Q: A phenylalanine on one of the target's helices lies at the heart of this site. The target is a core-binding (CB) domain-containing protein from a Calditrichota bacterium, and the binder is a nanobody.

Target: MNSYELINSYLDYLYHHQYPSQIIERRELTFNRFLKTYGELNHANIIDFMAANDFLRRRTYNLLKIDLICLLSFLRHHMLIDDSLFRQIDKEIDGF

Starting binder: QVQLQESGGGVVGPGGSLRLACAFSGRPASIFAAAWFRQTPGEERDFVAAISRSGLATSYGDFVEGRFTITRDNAKNTVNLQMNFLKPEDTADYYCAAKKKGPDGTTEEYWGQGTQVTVSS

Backbone model:
């Protein structure tokens, strides 16, 4: 699956599990901006994206981090990324 | 060690433009993010703009409203802030900041000494 399909699968999951619309809209905006910027959802691009946002106010950065970790957890659960890659990314963004 | 040196500040009339530059020296290859902040006397510093190592991801403070553009030139080890449509409210000391990973994996933060921008009628 390409990165667009991965993100759309996640957004569809949120919709079908009746997540609040404000959460779905926020995550859609964030991940569509990510794909417009980078073109591909991969380890290097994720770290680059989070690093640029590390200067934001802590509340804003923490929401962004939560949204990203939720996407990655969904991908891990569906065996689209492995556990070691998930843990590596999680550790690296915690170091911000 | 990384050292940051700002340049490009000055005096300009309202509606004018300035271009700030921040030069990195030392061992800048491990810098993963850079930013501009500004500060007026008696106030806390305000976030202006940030840019990722690749130069692709940027973020801006709300007051920027599309007037400023941050860019990064990794070949020259510089980060630039193009400031257009300047207002008297933009008068401040502008500081460059950078973040890198230290040897123990912790984030180290570096600051320049600042460059003054004055917007006066």
């Amino acid at each position: 699956m390409n990165s667009y399909e991965l993100i759309n699968s996640y957004l569809d999951y949120l919709y079908h599990h009746q997540y609040p619309s404000q959460i779905i809209e926020r995550r859609e905006l964030t991940f569509n901006r990510f794909l417009k910027t980078y073109g591909e959802l991969n380890h290097a691009n994720i770290i680059d994206f989070m690093a640029a946002n590390d200067f934001l106010r802590r509340r804003t950065y923490n929401l962004l981090k939560i949204d990203l970790i939720c996407l990655l957890s969904f991908l891990r659960h569906h065996m689209l990324i492995d556990d070691s890659l998930f843990r590596q990314i999680d550790k690296e963004i915690d170091g911000f | 060690q990384v050292q940051l040196q700002e340049s490009g500040g000055g005096v300009v009339g309202p509606g004018g433009s300035l271009r700030l530059a921040c030069a990195f020296s030392g061992r800048p290859a491990s810098i993963f993010a850079a930013a501009w902040f500004r500060q007026t006397p008696g106030e806390e510093r305000d976030f202006v703009a940030a840019i990722s190592r690749s130069g692709l991801a940027t973020s801006y403070g709300d007051f920027v409203e599309g007037r400023f553009t941050i860019t990064r030139d990794n070949a020259k080890n510089t980060v630039n802030l193009q400031m257009n449509f300047l207002k008297p409210e933009d008068t401040a000391d502008y500081y460059c900041a950078a973040k890198k990973k230290g040897p123990d994996g912790t984030t180290e933060e570096y600051w320049g000494q600042g460059t003054q921008v004055t917007v006066s009628s």

How do they meet?

A: The binder surrounds that residue, target F55, with A33, A35, F37, F47, A50, A97 and K99, while CDR2 hydrogen-bonds to target D48. Numbering is sequential along each chain, not an antibody scheme. Structures and outcomes alike are computed, not measured, with each effect drawn from comparing predicted interfaces.

Q: Call the best design so far the parent. Does S59->D in CDR2 make it less effective at binding?

A: Yes, far less effective, by prediction. Serine only grazes target A52, N53 and L56, and the candidate has no reliable placement. A negative charge may be costly beside that largely nonpolar patch.

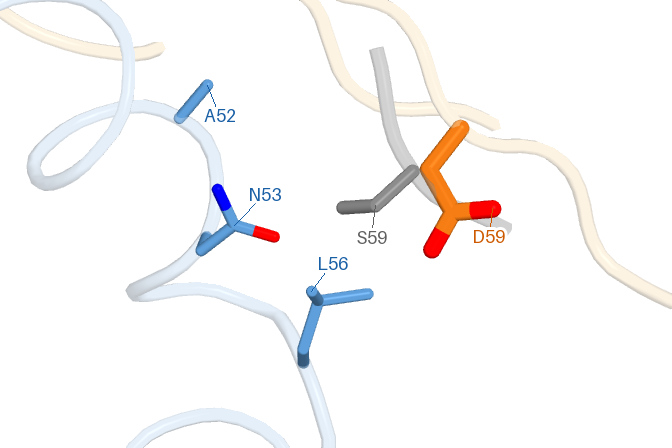
S59->D beside target A52, N53 and L56, with the old side chain gray, the new one orange and target residues blue. Here and below, any dashes link polar atoms that lie close in one sampled model; the description keeps to bonds found in a majority of the models.

Q: Is the S52->T candidate a tighter or looser binder than the parent?

A: Looser, as modelled. This CDR2 serine hydrogen-bonds to target D48 and rests against A52. Threonine leaves the docking uncertain; it keeps the hydroxyl, so its extra methyl may crowd the spot.

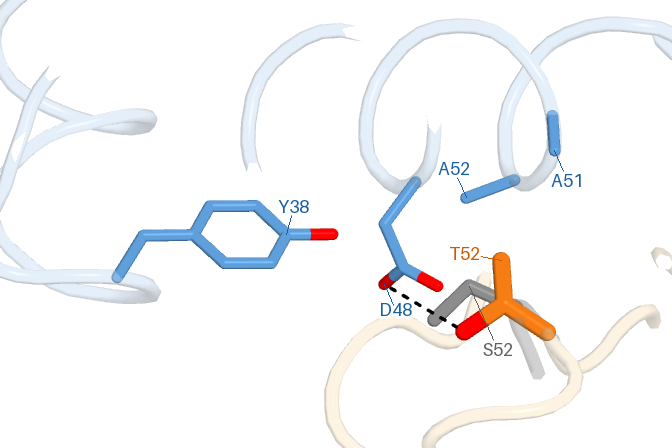
S52->T with target Y38, D48, A51 and A52.

Q: Should I expect A98->L in CDR3 to leave binding intact, or change it?

A: Expect it to stay about the same. Either side chain only brushes target F55. Binder F32 loses its packing against target A51 and F96, and binder A33 against F55, without evident cost. The mutation is not kept.

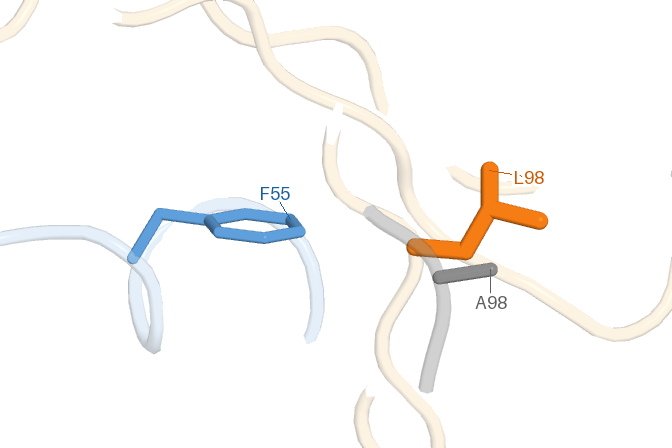
A98->L near target F55.

Q: Does P28->S in CDR1 bring stronger binding?

A: No, predicted binding roughly matches the parent, which stays. Neither residue makes lasting contact with the target.

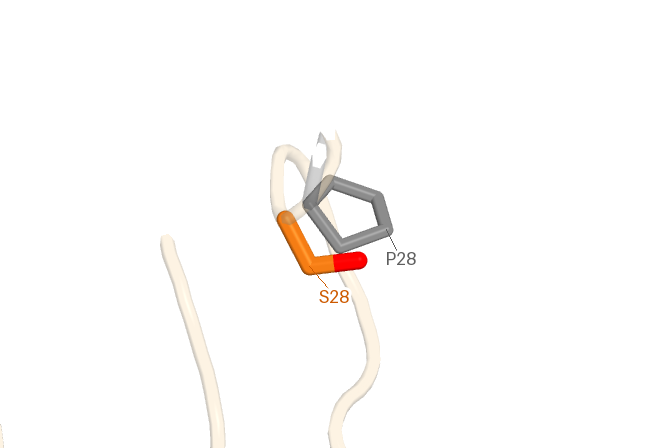
P28->S, with no target residue close enough to draw.

Q: Does L56->P in CDR2 render the binder less effective?

A: Yes, it is predicted to bind less well. The leucine lies against target Y38, and with proline no dependable arrangement emerges. Proline probably gives up that nonpolar contact and constrains the loop.

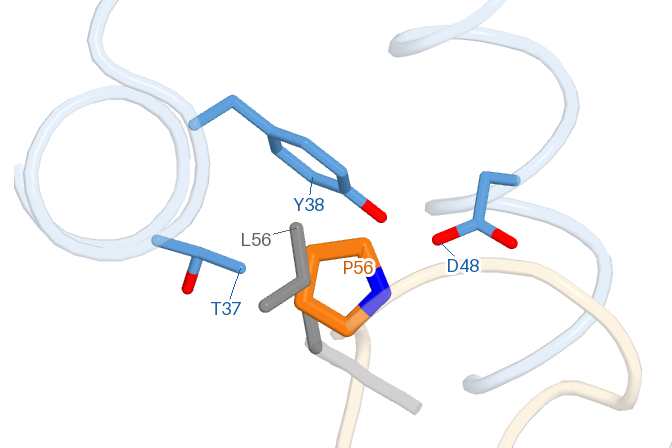
Binder L56->P with target T37, Y38 and D48.

Q: Is binding tighter or looser with I51->F, also in CDR2?

A: Far looser, by prediction. Isoleucine scarcely reaches target A52, so its contacts don't explain why the candidate cannot be placed reliably. The larger ring might distort the loop.

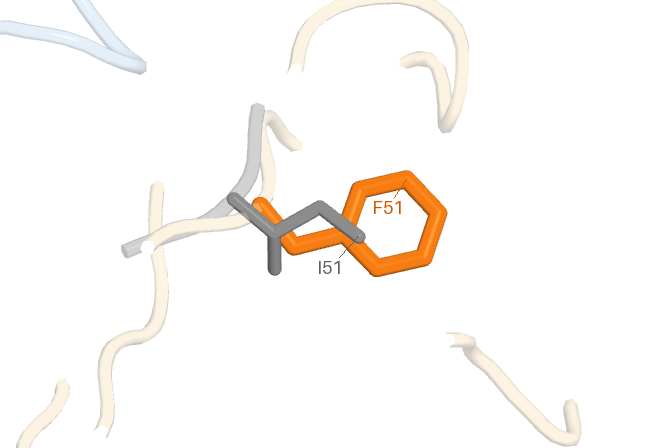
I51->F, with no target residue within drawing range.

Q: Would S54->N preserve binding, or change it?

A: The predicted change is for the worse. This CDR2 serine hydrogen-bonds to target D48 through both backbone and side chain. With asparagine the fit is uncertain, suggesting that a small hydroxyl suits the carboxylate better.

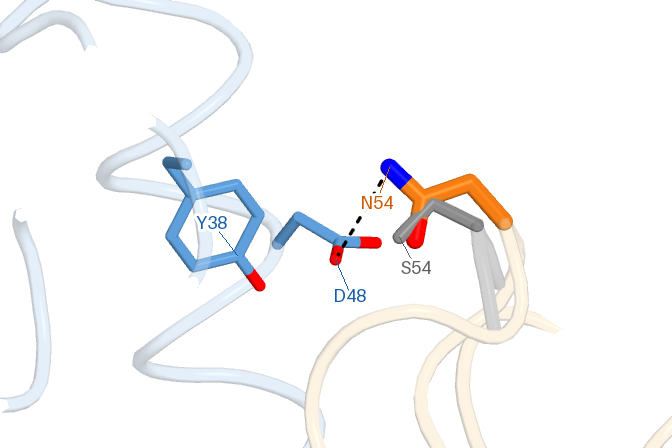
S54->N with target Y38 and D48.

Q: Does T107->H in CDR3 strengthen binding?

A: No, computed binding is about level, so threonine stays. Histidine trades a hydrogen bond to the backbone of target G95 for packing against F96, while binder R53 loses its backbone bond to target D48. The gain and losses may cancel.

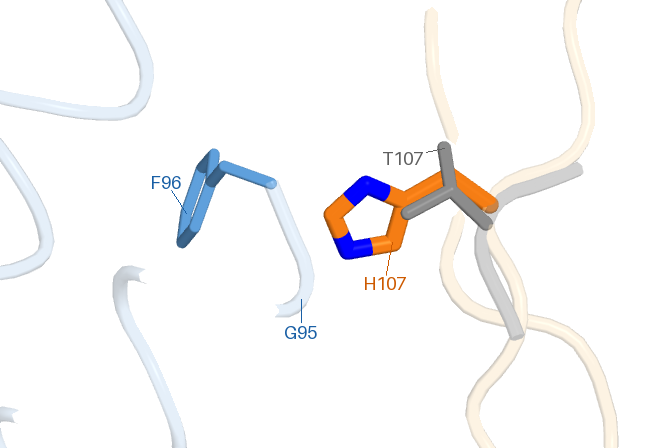
T107->H with target G95 and F96.

Q: Does L56->E make the binder less effective?

A: Yes, modelled binding weakens, and the complex becomes uncertain. Glutamate, like proline, removes the leucine lying against target Y38, whose ring seems to prefer a sizeable nonpolar neighbor.

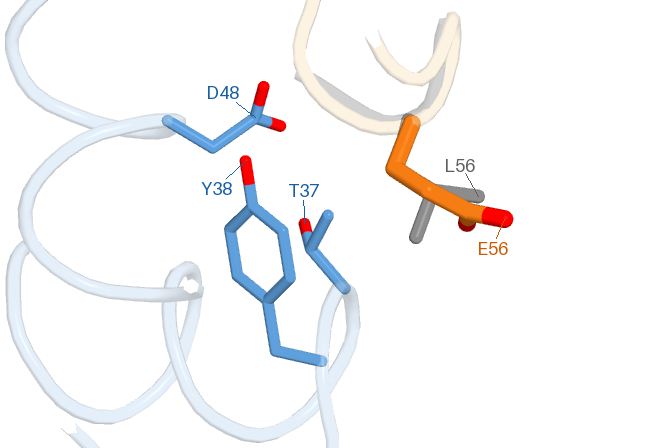
Binder L56->E with target T37, Y38 and D48.

Q: Relative to the parent, is S54->D tighter or looser?

A: Much looser, in the prediction, with no trustworthy docking. Aspartate replaces a hydrogen-bond donor to target D48 with a like charge. Repulsion would explain why it fares worse than asparagine.

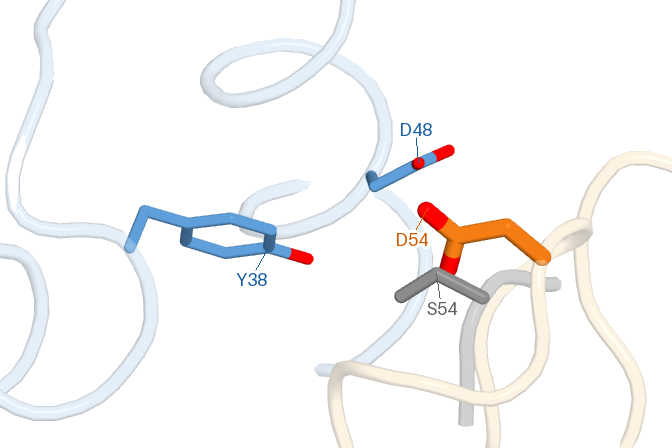
S54->D with target Y38 and D48.

Q: Should I expect F32->M in CDR1 to leave binding intact, or change it?

A: Expect a change for the better, and this candidate becomes the parent. Phenylalanine contacts target A51 and F96; methionine keeps only F96, and binder S52 stops packing against target A52. These losses don't explain the gain, though a flexible chain may fit more easily.

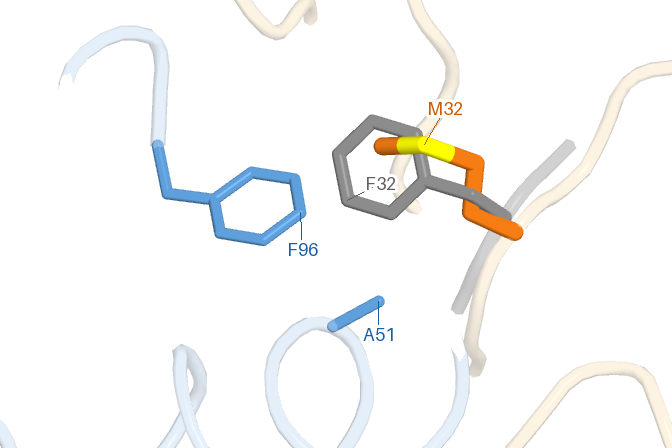
F32->M with target A51 and F96.

Q: Does A33->P, next door, bring stronger binding?

A: No, predicted binding weakens sharply. Alanine nestles against target A51 and F55, whereas the proline candidate finds no convincing position. Its ring may crowd this spot or bend CDR1.

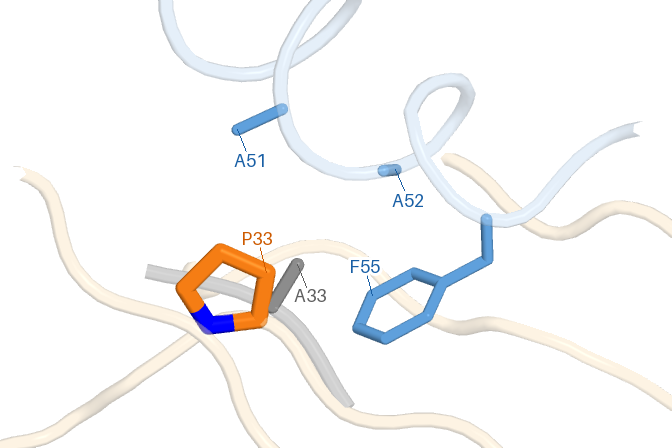
A33->P with target A51, A52 and F55.

Q: Does I51->E render the binder less effective?

A: Yes, according to the prediction. Both residues merely skim target A52. Binder S52 regains its packing there, but binder R53 loses its backbone bond to target D48. Considering phenylalanine's result too, isoleucine may help shape CDR2.

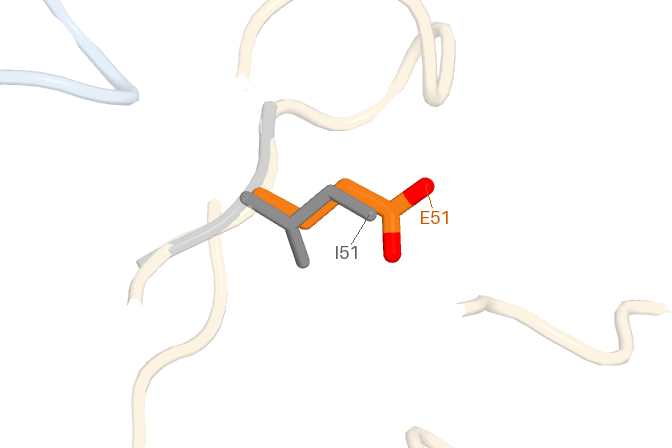
I51->E, with no target residue near enough to show.

Q: Is the M32->R candidate tighter or looser than its parent?

A: Tighter, as computed, and it is carried forward. Arginine keeps methionine's contact with target F96, restores packing against A51 and adds a salt bridge to D54. Its long stem and charged tip plausibly suit a nonpolar patch bordered by an acid.

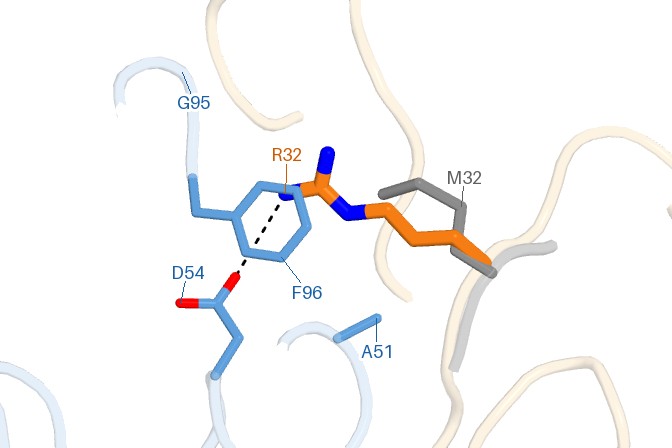
M32->R with target A51, D54, G95 and F96.

Q: Does T106->N in CDR3 leave binding intact, or alter it?

A: Predicted binding is essentially intact, and the parent stands. Both residues make only glancing contact with target G95, so little seems at stake.

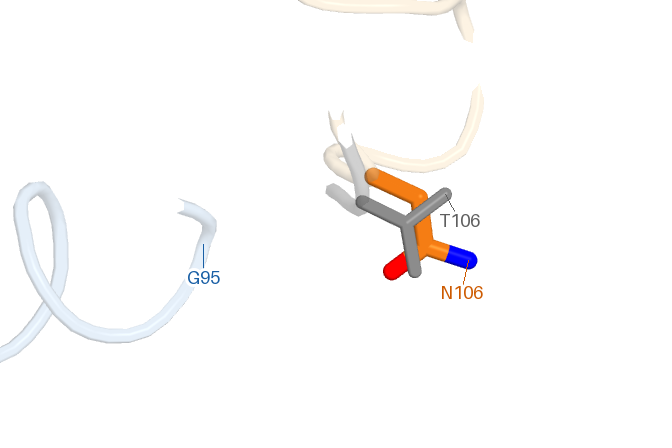
T106->N near target G95.

Q: Does A98->P produce stronger binding than the parent's?

A: No, it is expected to weaken. The faint contact with target F55 disappears, and binder R32 loses both its packing against target A51 and its salt bridge to D54. Since leucine is tolerated here, proline's backbone constraint is the likelier cause.

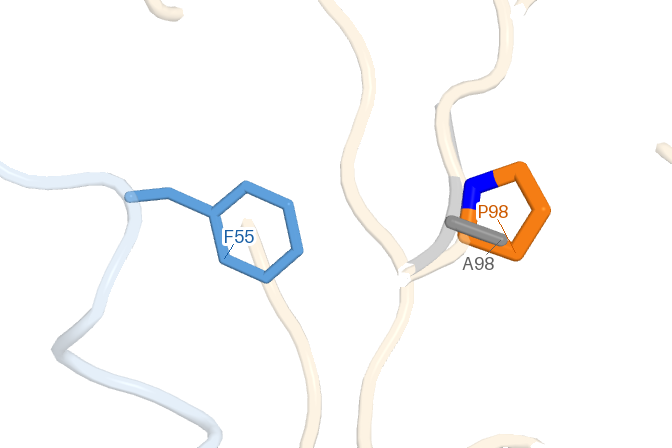
A98->P near target F55.

Q: Does S59->L make the binder less effective?

A: No, more effective by prediction, making it the new parent. Serine, which by now hydrogen-bonds to the backbone of target A52, gives way to a leucine lying against target A52, N53 and L56. Binder A57 loses contact with target Y38. The broader packing apparently outweighs both losses, consistent with aspartate's poor showing here.

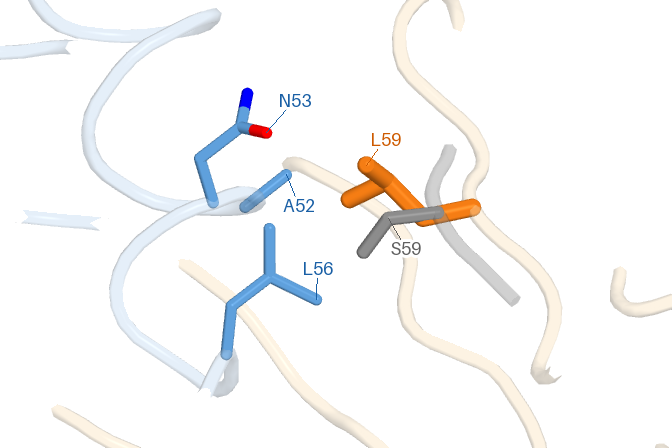
S59->L with target A52, N53 and L56.

Q: Is binding tighter or looser with K99->L in CDR3?

A: Far looser, as modelled. Lysine rests against target D54 and F55, forms a salt bridge with D54 and hydrogen-bonds to its backbone. Leucine's side chain can make neither polar link, and the candidate has no reliable placement. Those links seem to outweigh lysine's closeness to the positive target R58.

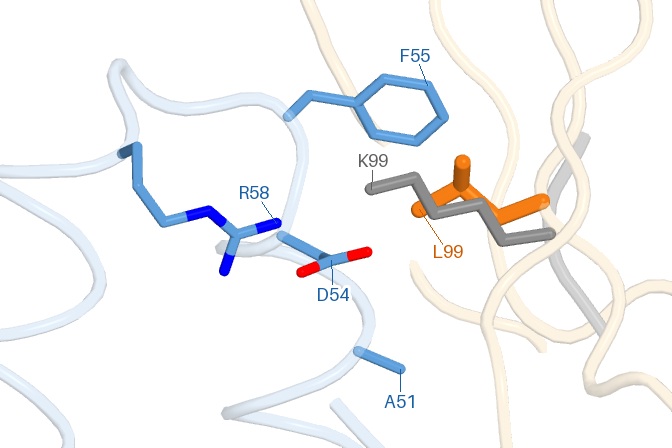
K99->L with target A51, D54, F55 and R58.

Q: Which design comes out best overall?

A: The one carrying F32->R, reached through methionine, and S59->L. It is predicted to bind far better than the start, with a confidently modelled interface.

Its sequence: QVQLQESGGGVVGPGGSLRLACAFSGRPASIRAAAWFRQTPGEERDFVAAISRSGLATLYGDFVEGRFTITRDNAKNTVNLQMNFLKPEDTADYYCAAKKKGPDGTTEEYWGQGTQVTVSS

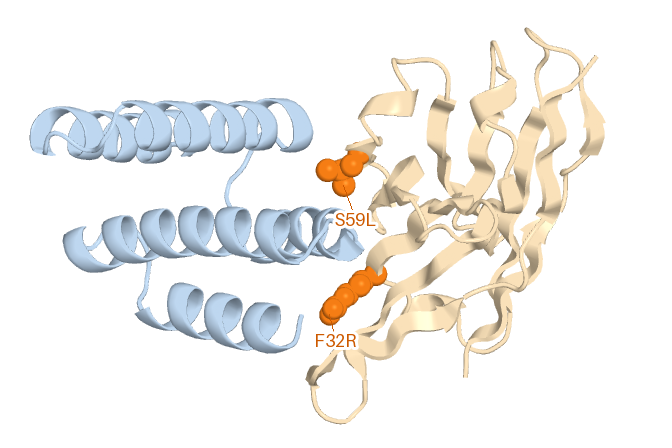
The whole final complex, with the target pale blue, the binder pale orange and the changed side chains, R32 and L59, as orange spheres.

Q: What does this target want from a binder?

A: The predictions favor a nonpolar cradle for target F55, built from the binder's small A33, A35 and A50 and aromatic F37 and F47, although only A33 among these is probed by mutation. They favor long, positive side chains at binder positions 32 and 99 to pair with target D54, and serines at binder positions 52 and 54 to hydrogen-bond with target D48. Leucine suits binder position 56, against target Y38, and position 59, against target A52, N53 and L56.

On the binder, they disfavor acids at 51, 54, 56 and 59, proline at 33, 56 and 98, larger replacements for S52 and S54, and leucine in place of K99. I51 is best left alone, even though it hardly meets the target.